User: The target is a putative bacterial quinol monooxygenase.

Target sequence: MAELEIDPARLESYKAAVKEEMETSVRVEPGVLAIYAVAEKHNPSKLRFFEMYADEAAYTAHIESAHFKKYVTTTQIMITSRRLIDTVPVQLSAKRK

Starting binder: SERERYVKFALELYEEAKSSPKGVSATEKELYESIDVIFKEAPNVSLEEFLRYVRNFLSMLQIN

Folding the sequences together gives this model.
């Protein structure tokens, strides 16, 4: 799980960049099982990400990908705070359609 | 130049990231490309802000 704070002046640009990266990752990387991003309702510059990969090799392939590196280079100046939290699943449930 | 000094510090951070047991997925060329973007987008960046941006770049590409 990741927690990010975004420079408010750059928030719209950040959201566009991360949307493109997340859509591409799910579409082209079979090992990216899910990527979700939410903003705090009353603090829209604070985002939380939940990411699920098939295994560690899938995660490594993701961070080595050109589309992820493009996102990183584009957004590096937009992020004011970043914290990565290692997690293990307790329950993963989603409706299939 | 002052930008050369900034680049020197960025390379030190990069070497530290590469020396970690986990490593980093970024190449030196990709680091220089990141630095070029920073100077283009924030031409008056302070050293402290510059290093924060470099740390963002490296941490997002760190292999866990």

Expert: All structures and outcomes discussed here are model predictions, and none has been tested experimentally.

User: My colleague thinks the binder mutant with N56D and F57E binds more poorly than the starting design, our first reference. Is that true?

Expert: Yes, it is predicted to bind far more poorly. In the reference, binder N56 hydrogen-bonds to the backbone of target Q76 and I79, and F57 rests on target V72. The mutant cannot be placed reliably. Acidic groups probably suit neither backbone carbonyls nor a nonpolar surface, though their effects cannot be separated.

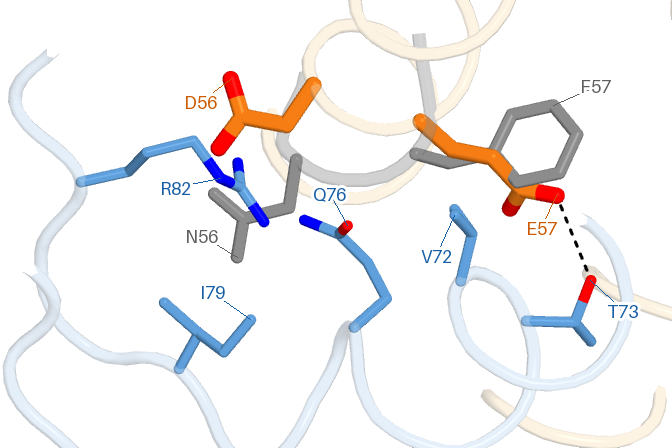
Binder substitutions N56D and F57E near target V72, Q76 and I79, with old side chains gray, new ones orange and target residues blue. The close-ups each come from a single predicted structure, whose polar contacts are dashed; the text follows the consensus of the predictions, so the two can differ.

User: Characterise the effect of M60D with L61Y.

Expert: Strongly unfavourable: predicted binding suffers greatly. Binder M60 lies against target Y71, V72, I79 and R82, while L61 covers F68, K69 and V72. No dependable binding arrangement emerges for the mutant. Burying a charge in this largely hydrophobic patch, or crowding it with tyrosine, could be responsible.

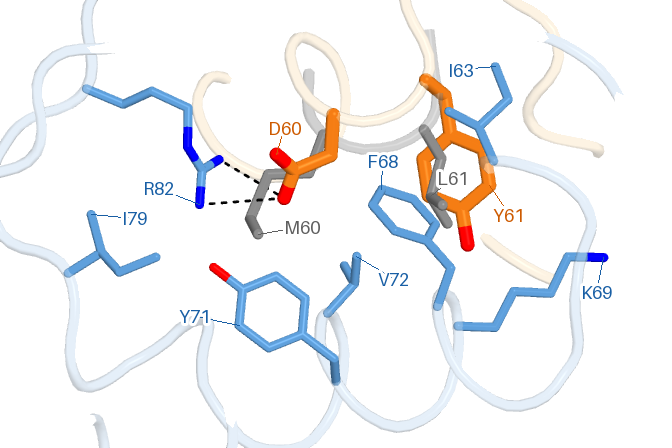
M60D and L61Y beside target F68, K69, Y71, V72, I79 and R82.

User: Predict the outcome of F57M on complex formation.

Expert: Complex formation is predicted to be about unaffected, so the reference stays. Methionine keeps the contact with target V72 and adds Q76, while binder N56 loses its hold on Q76. A flexible nonpolar chain can apparently stand in for the ring.

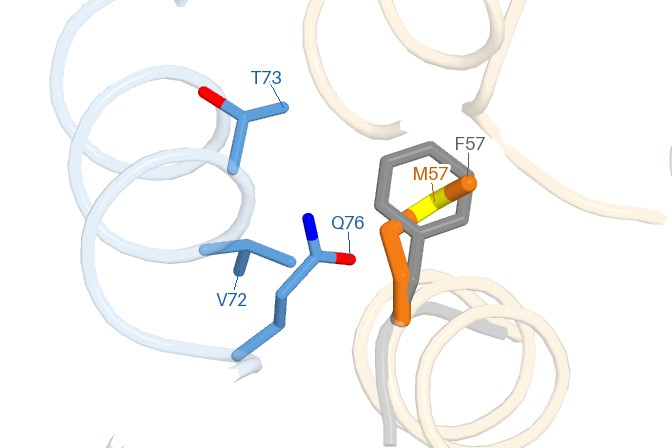
F57M beside target V72, T73 and Q76.

User: If the binder carried V37L and F57H, would binding get stronger?

Expert: No, it is expected to weaken. Binder V37 normally touches target T73, next to where F57 meets V72, but the mutant's position is uncertain. Histidine may be too polar for that surface, or leucine too large for its space.

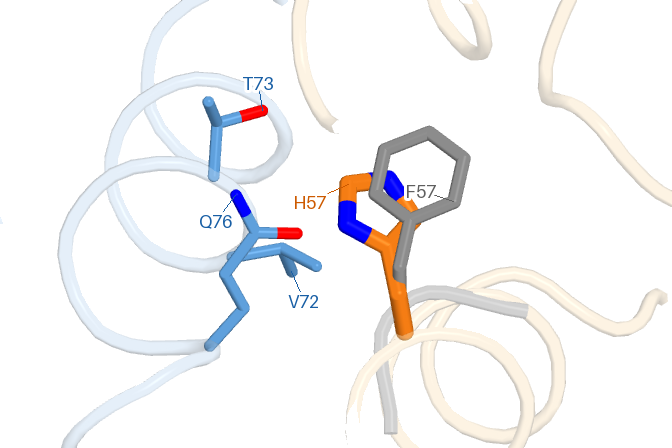
F57H beside target V72, T73 and Q76.

User: Is the I38V mutant predicted to be the better binder?

Expert: No, it is predicted to be worse. I38, in the binder's second helix, leans on target Q76. Valine is only one carbon smaller, yet the model finds no trustworthy pose, suggesting that isoleucine's extra reach matters.

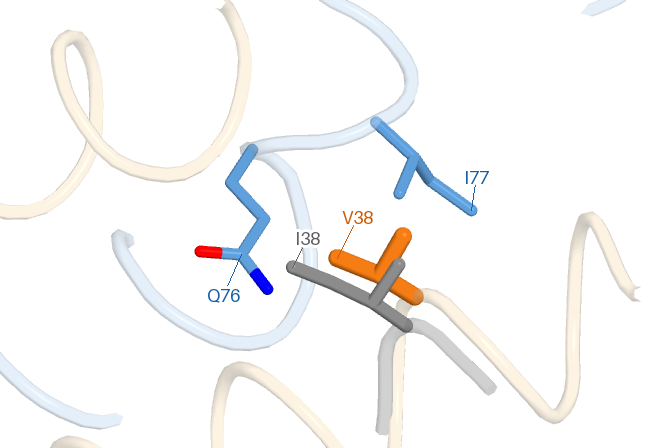
I38V beside target Q76 and I77.

User: Does Y53E make this a better or a worse binder?

Expert: A much worse one, by prediction. Y53, in the binder's third helix, sits against target I77, and with glutamate the complex has no well-defined arrangement. A carboxylate is probably a poor cover for this hydrophobic side chain.

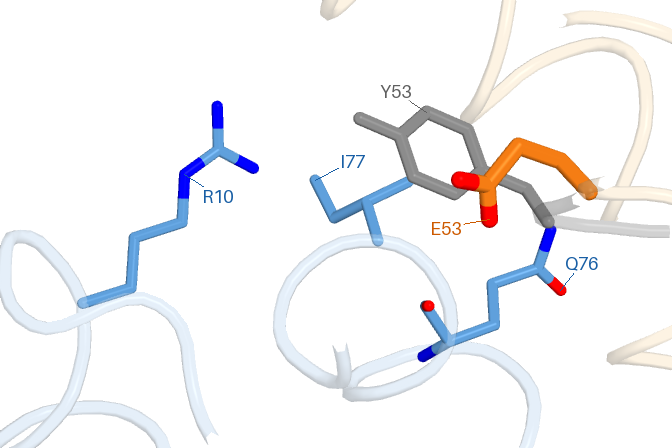
Y53E beside target R10, Q76 and I77.

User: Is my colleague right that Y53W with M60L binds more poorly than the reference?

Expert: Yes, modelled binding is far poorer. Binder Y53 touches target I77 and M60 fits between V72, I79 and their neighbours, but the mutant has no reliable placement. Both replacements are hydrophobic, so shape is the likelier problem, whether tryptophan's bulk or leucine's branching.

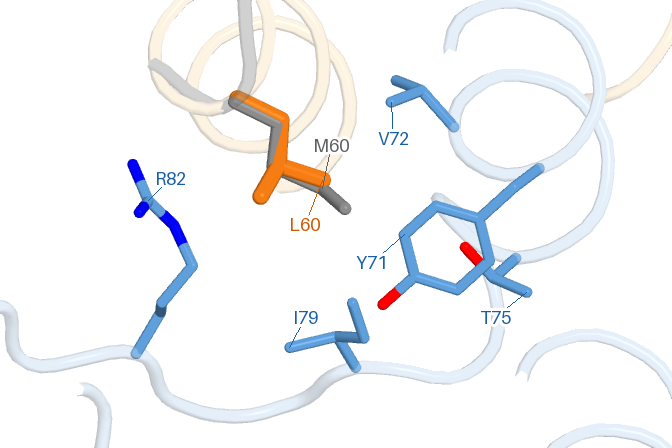
M60L beside target Y71, V72, I79 and R82.

User: How would you characterise E30D with Y53A?

Expert: Favourable: predicted binding improves, and this mutant becomes the reference. Binder D30 keeps the salt bridge to target K69, and A53 touches Q76 as well as I77. Binder E49 replaces E41 against I77, R52 reaches target T80, and F57 reaches T73. Removing the large ring may let the third helix settle closer, although neither substitution is tested alone.

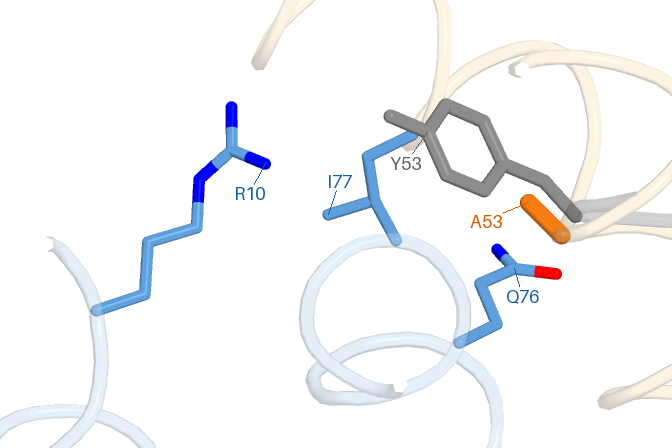
Y53A beside target R10, Q76 and I77.

User: What do you predict for complex formation with A42V and N64Q?

Expert: It is predicted to be favoured, so both are carried into the new reference. In a binder loop, A42 has no lasting target contact, whereas V42 reaches target I77. At the binder's C-terminus, Q64 still touches target Y59 but lacks the hydrogen bond N64 makes. Added hydrophobic cover on I77 is a plausible, though unisolated, cause.

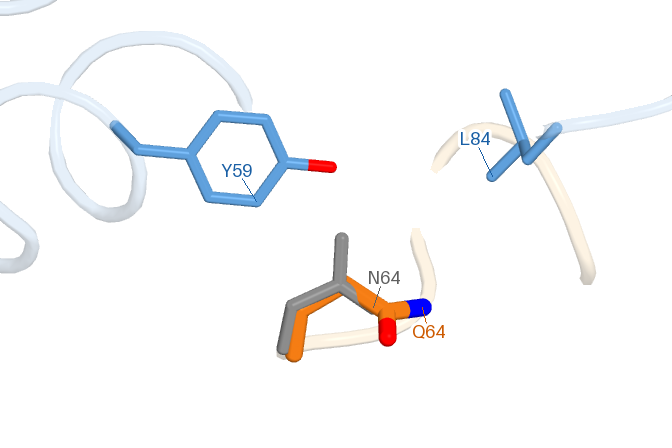
N64Q beside target Y59 and L84.

User: Would V42L and F57W strengthen binding?

Expert: No, it is expected to stay about the same, and neither is kept. Binder L42 still meets target I77. W57 retains the contacts with V72, T73 and Q76 and adds a hydrogen bond to T73, but binder S34 loses one to Q76. The gains and losses may cancel.

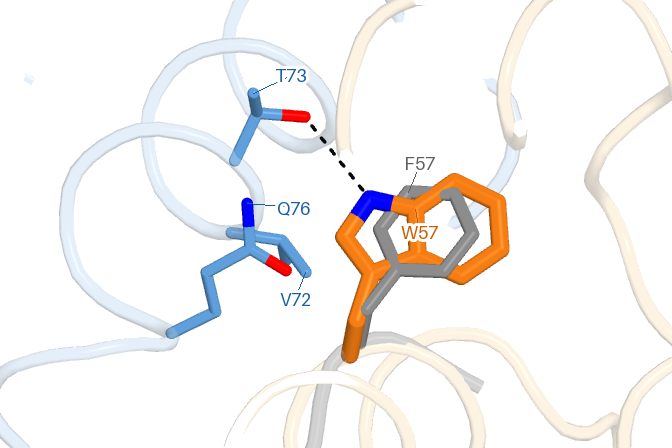
F57W beside target V72, T73 and Q76.

User: Is V42F with M60I predicted to be better?

Expert: No, it is predicted to be worse. Binder F42 adds target R10 to its contact with I77. I60 keeps V72 and R82 but trades I79 for F68, and binder F57 leaves T73. Isoleucine may lack methionine's reach, though the bulkier residue at 42 could also contribute.

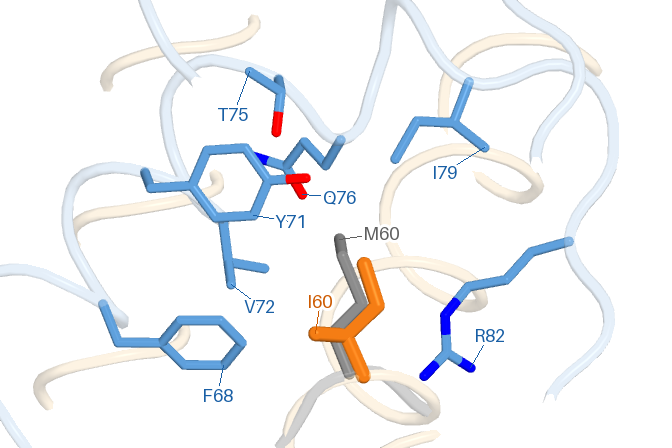
M60I beside target F68, V72, I79 and R82.

User: Do D30S and A53V give a better or a worse binder?

Expert: A far worse one in the predictions. Serine cannot form the salt bridge that binder D30 makes with target K69, and valine adds branched bulk where A53 nestles against Q76 and I77. The mutant's pose is unresolved, and either change could be the cause.

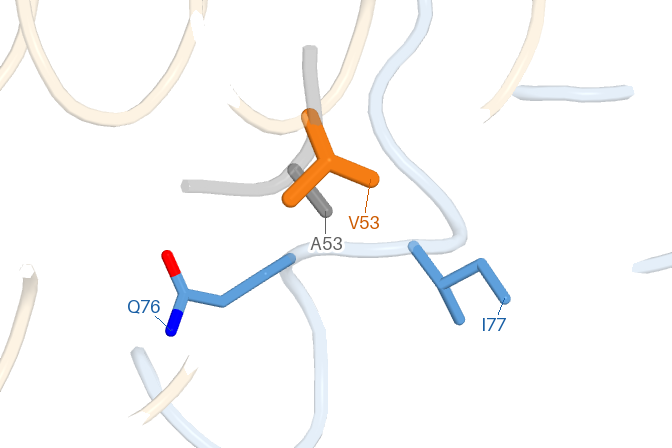
A53V beside target Q76 and I77.

User: My colleague expects poorer binding from D30S with R52Y. Do you agree?

Expert: Yes, computed binding is much poorer. Binder Y52 keeps the contact R52 has with target T80 and adds a hydrogen bond to its backbone. However, S30 makes no steady target contact, and binder L61 also leaves K69. Both mutants carrying D30S fare badly, which points to the salt bridge without isolating it.

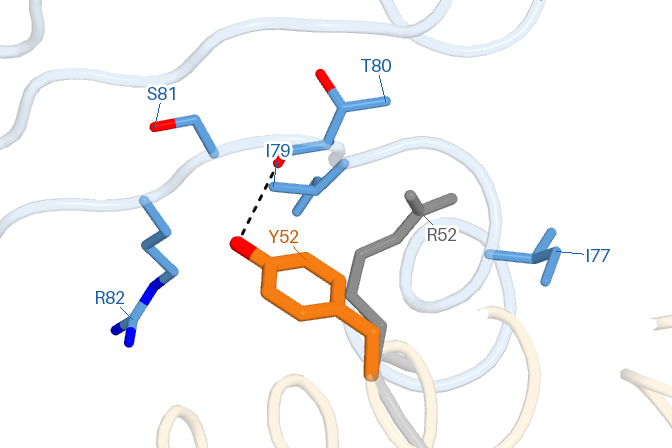
R52Y beside target I79, T80 and R82.

User: Characterise the effect of F57L.

Expert: Unfavourable: predicted binding suffers. Leucine retains target V72 and Q76 but loses T73. Methionine also misses T73 and is tolerated in the starting design, so that loss is not a full explanation. Leucine's short, branched shape may fit this surface less well.

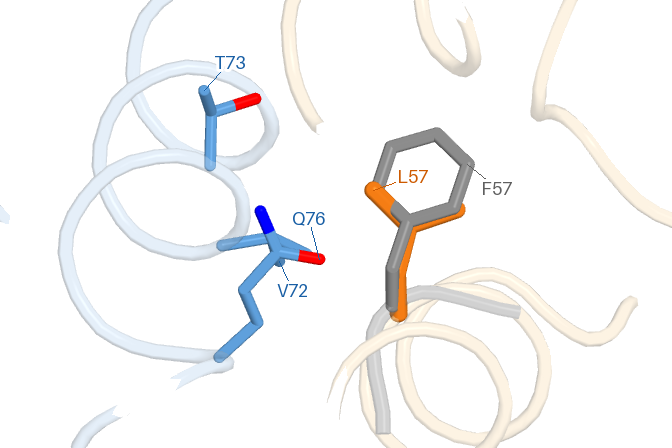
F57L beside target V72, T73 and Q76.

User: Predict what A53S does to complex formation.

Expert: It is predicted to make little difference, so alanine stays. Serine still touches target I77 and adds hydrogen bonds to Q76 and to the backbone of both residues, while binder F57 slips off T73. The new bonds may only repay the cost of taking a hydroxyl out of water.

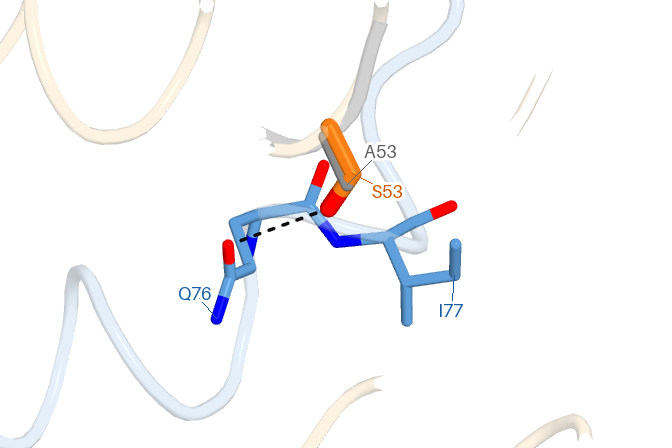
A53S beside target Q76 and I77.

User: If the binder carried A53L and I63T, would it bind more strongly?

Expert: No, it is expected to weaken sharply. Binder T63 still touches the target's own I63. L53 keeps target I77 but loses Q76, and binder N56 loses its packing and backbone hydrogen bond with I79. Leucine may wedge the helix away, though threonine's share is unknown.

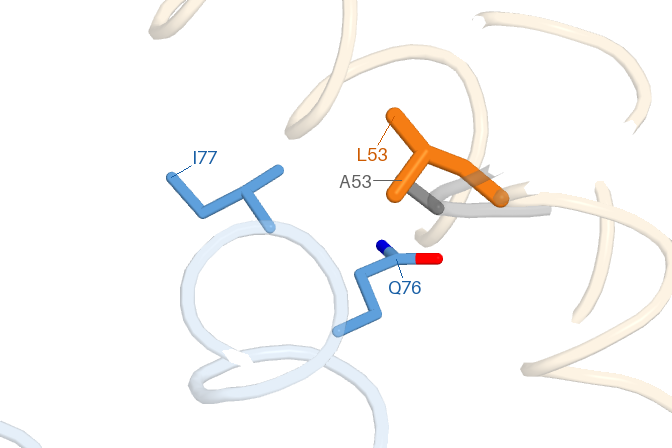
A53L beside target Q76 and I77.

User: Is S34F with M60N predicted to be the better binder?

Expert: No, it is predicted to be far worse. Binder F34 lies on target T73 and Q76 but gives up serine's hydrogen bonds to Q76. N60 hydrogen-bonds to Q76 and R82 yet loses I79, and binder V42 leaves I77. Placing a ring at a polar site and an amide at a hydrophobic one probably mismatches the surface.

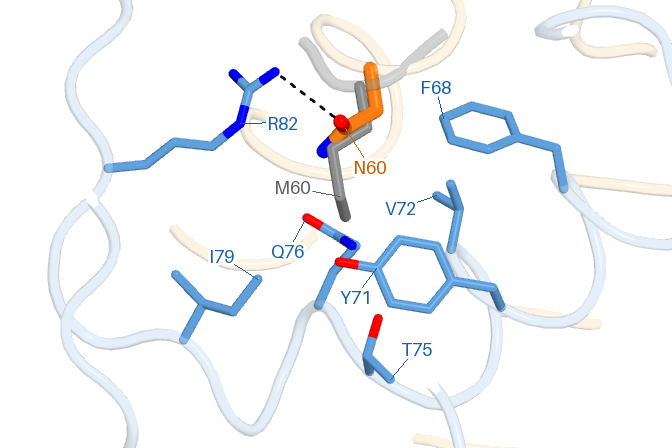
M60N beside target F68, V72, Q76, I79 and R82.

User: Does Q64R make the binder better or worse?

Expert: Neither; predicted binding is comparable, and glutamine stays. Arginine keeps the contact with target Y59, adds a hydrogen bond to it and forms a salt bridge with D86. Such bonds may be worth little at a flexible chain end.

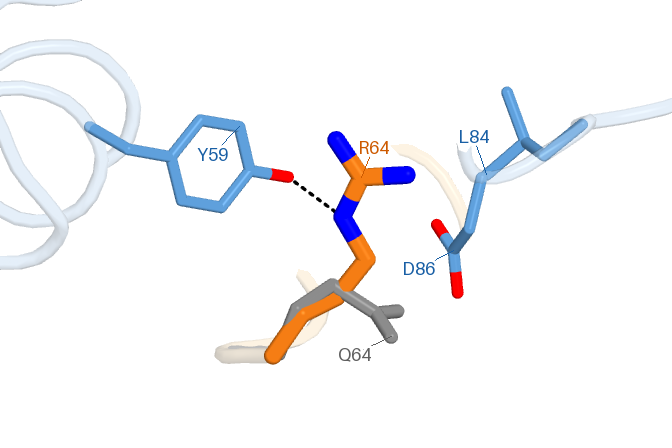
Q64R beside target Y59, L84 and D86.

User: Is it true, as my colleague thinks, that the binder's I63Y mutant binds more poorly than the reference?

Expert: No, it is predicted to bind more strongly and becomes the reference. The isoleucine touches only target I63, whereas tyrosine spreads across T60, I63 and E64 and hydrogen-bonds to E64. Binder M60 also regains target Y71. A broad ring with a polar tip seems to suit this mixed helical surface.

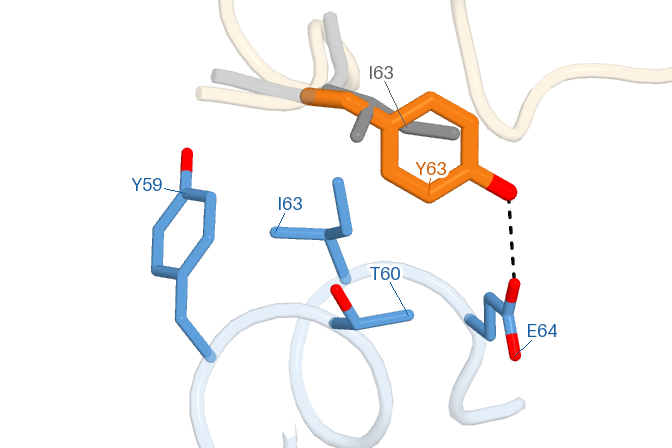
Binder I63Y beside target Y59, T60, I63 and E64.

User: Which design is best overall, and what does this target want?

Expert: The best carries E30D, A42V, Y53A, I63Y and N64Q. It is predicted to bind far better than the start, with a confidently modelled interface.

Final binder: SERERYVKFALELYEEAKSSPKGVSATEKDLYESIDVIFKEVPNVSLEEFLRAVRNFLSMLQYQ

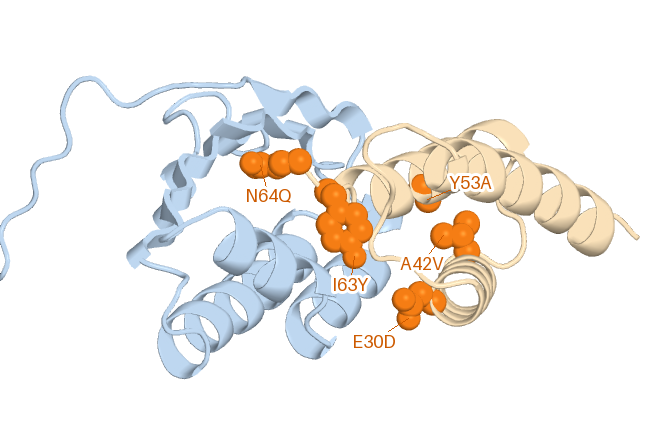
The final complex, with the target pale blue, the binder pale orange and side chains differing from the start as orange spheres.

The predictions favour a hydrophobic centre of binder F57, M60 and L61 around target V72, with I38 on Q76 and V42 on I77. Position 57 suits phenylalanine and tolerates methionine or, alongside V42L, tryptophan. Position 53 does best small, as alanine or serine, and position 63 favours tyrosine over isoleucine.

Around that centre, the favoured designs keep an acid at binder position 30 for target K69, S34 bonding to Q76, and N56 bonding to the backbone of Q76 and I79. Much of this evidence comes from paired substitutions, as does every replacement of M60.

The predictions argue against charges on the hydrophobic centre, replacing M60, shortening I38, leucine at 57, and acidic or branched side chains at 53. Extra polar bonds at 53 or 64 bring no clear predicted gain.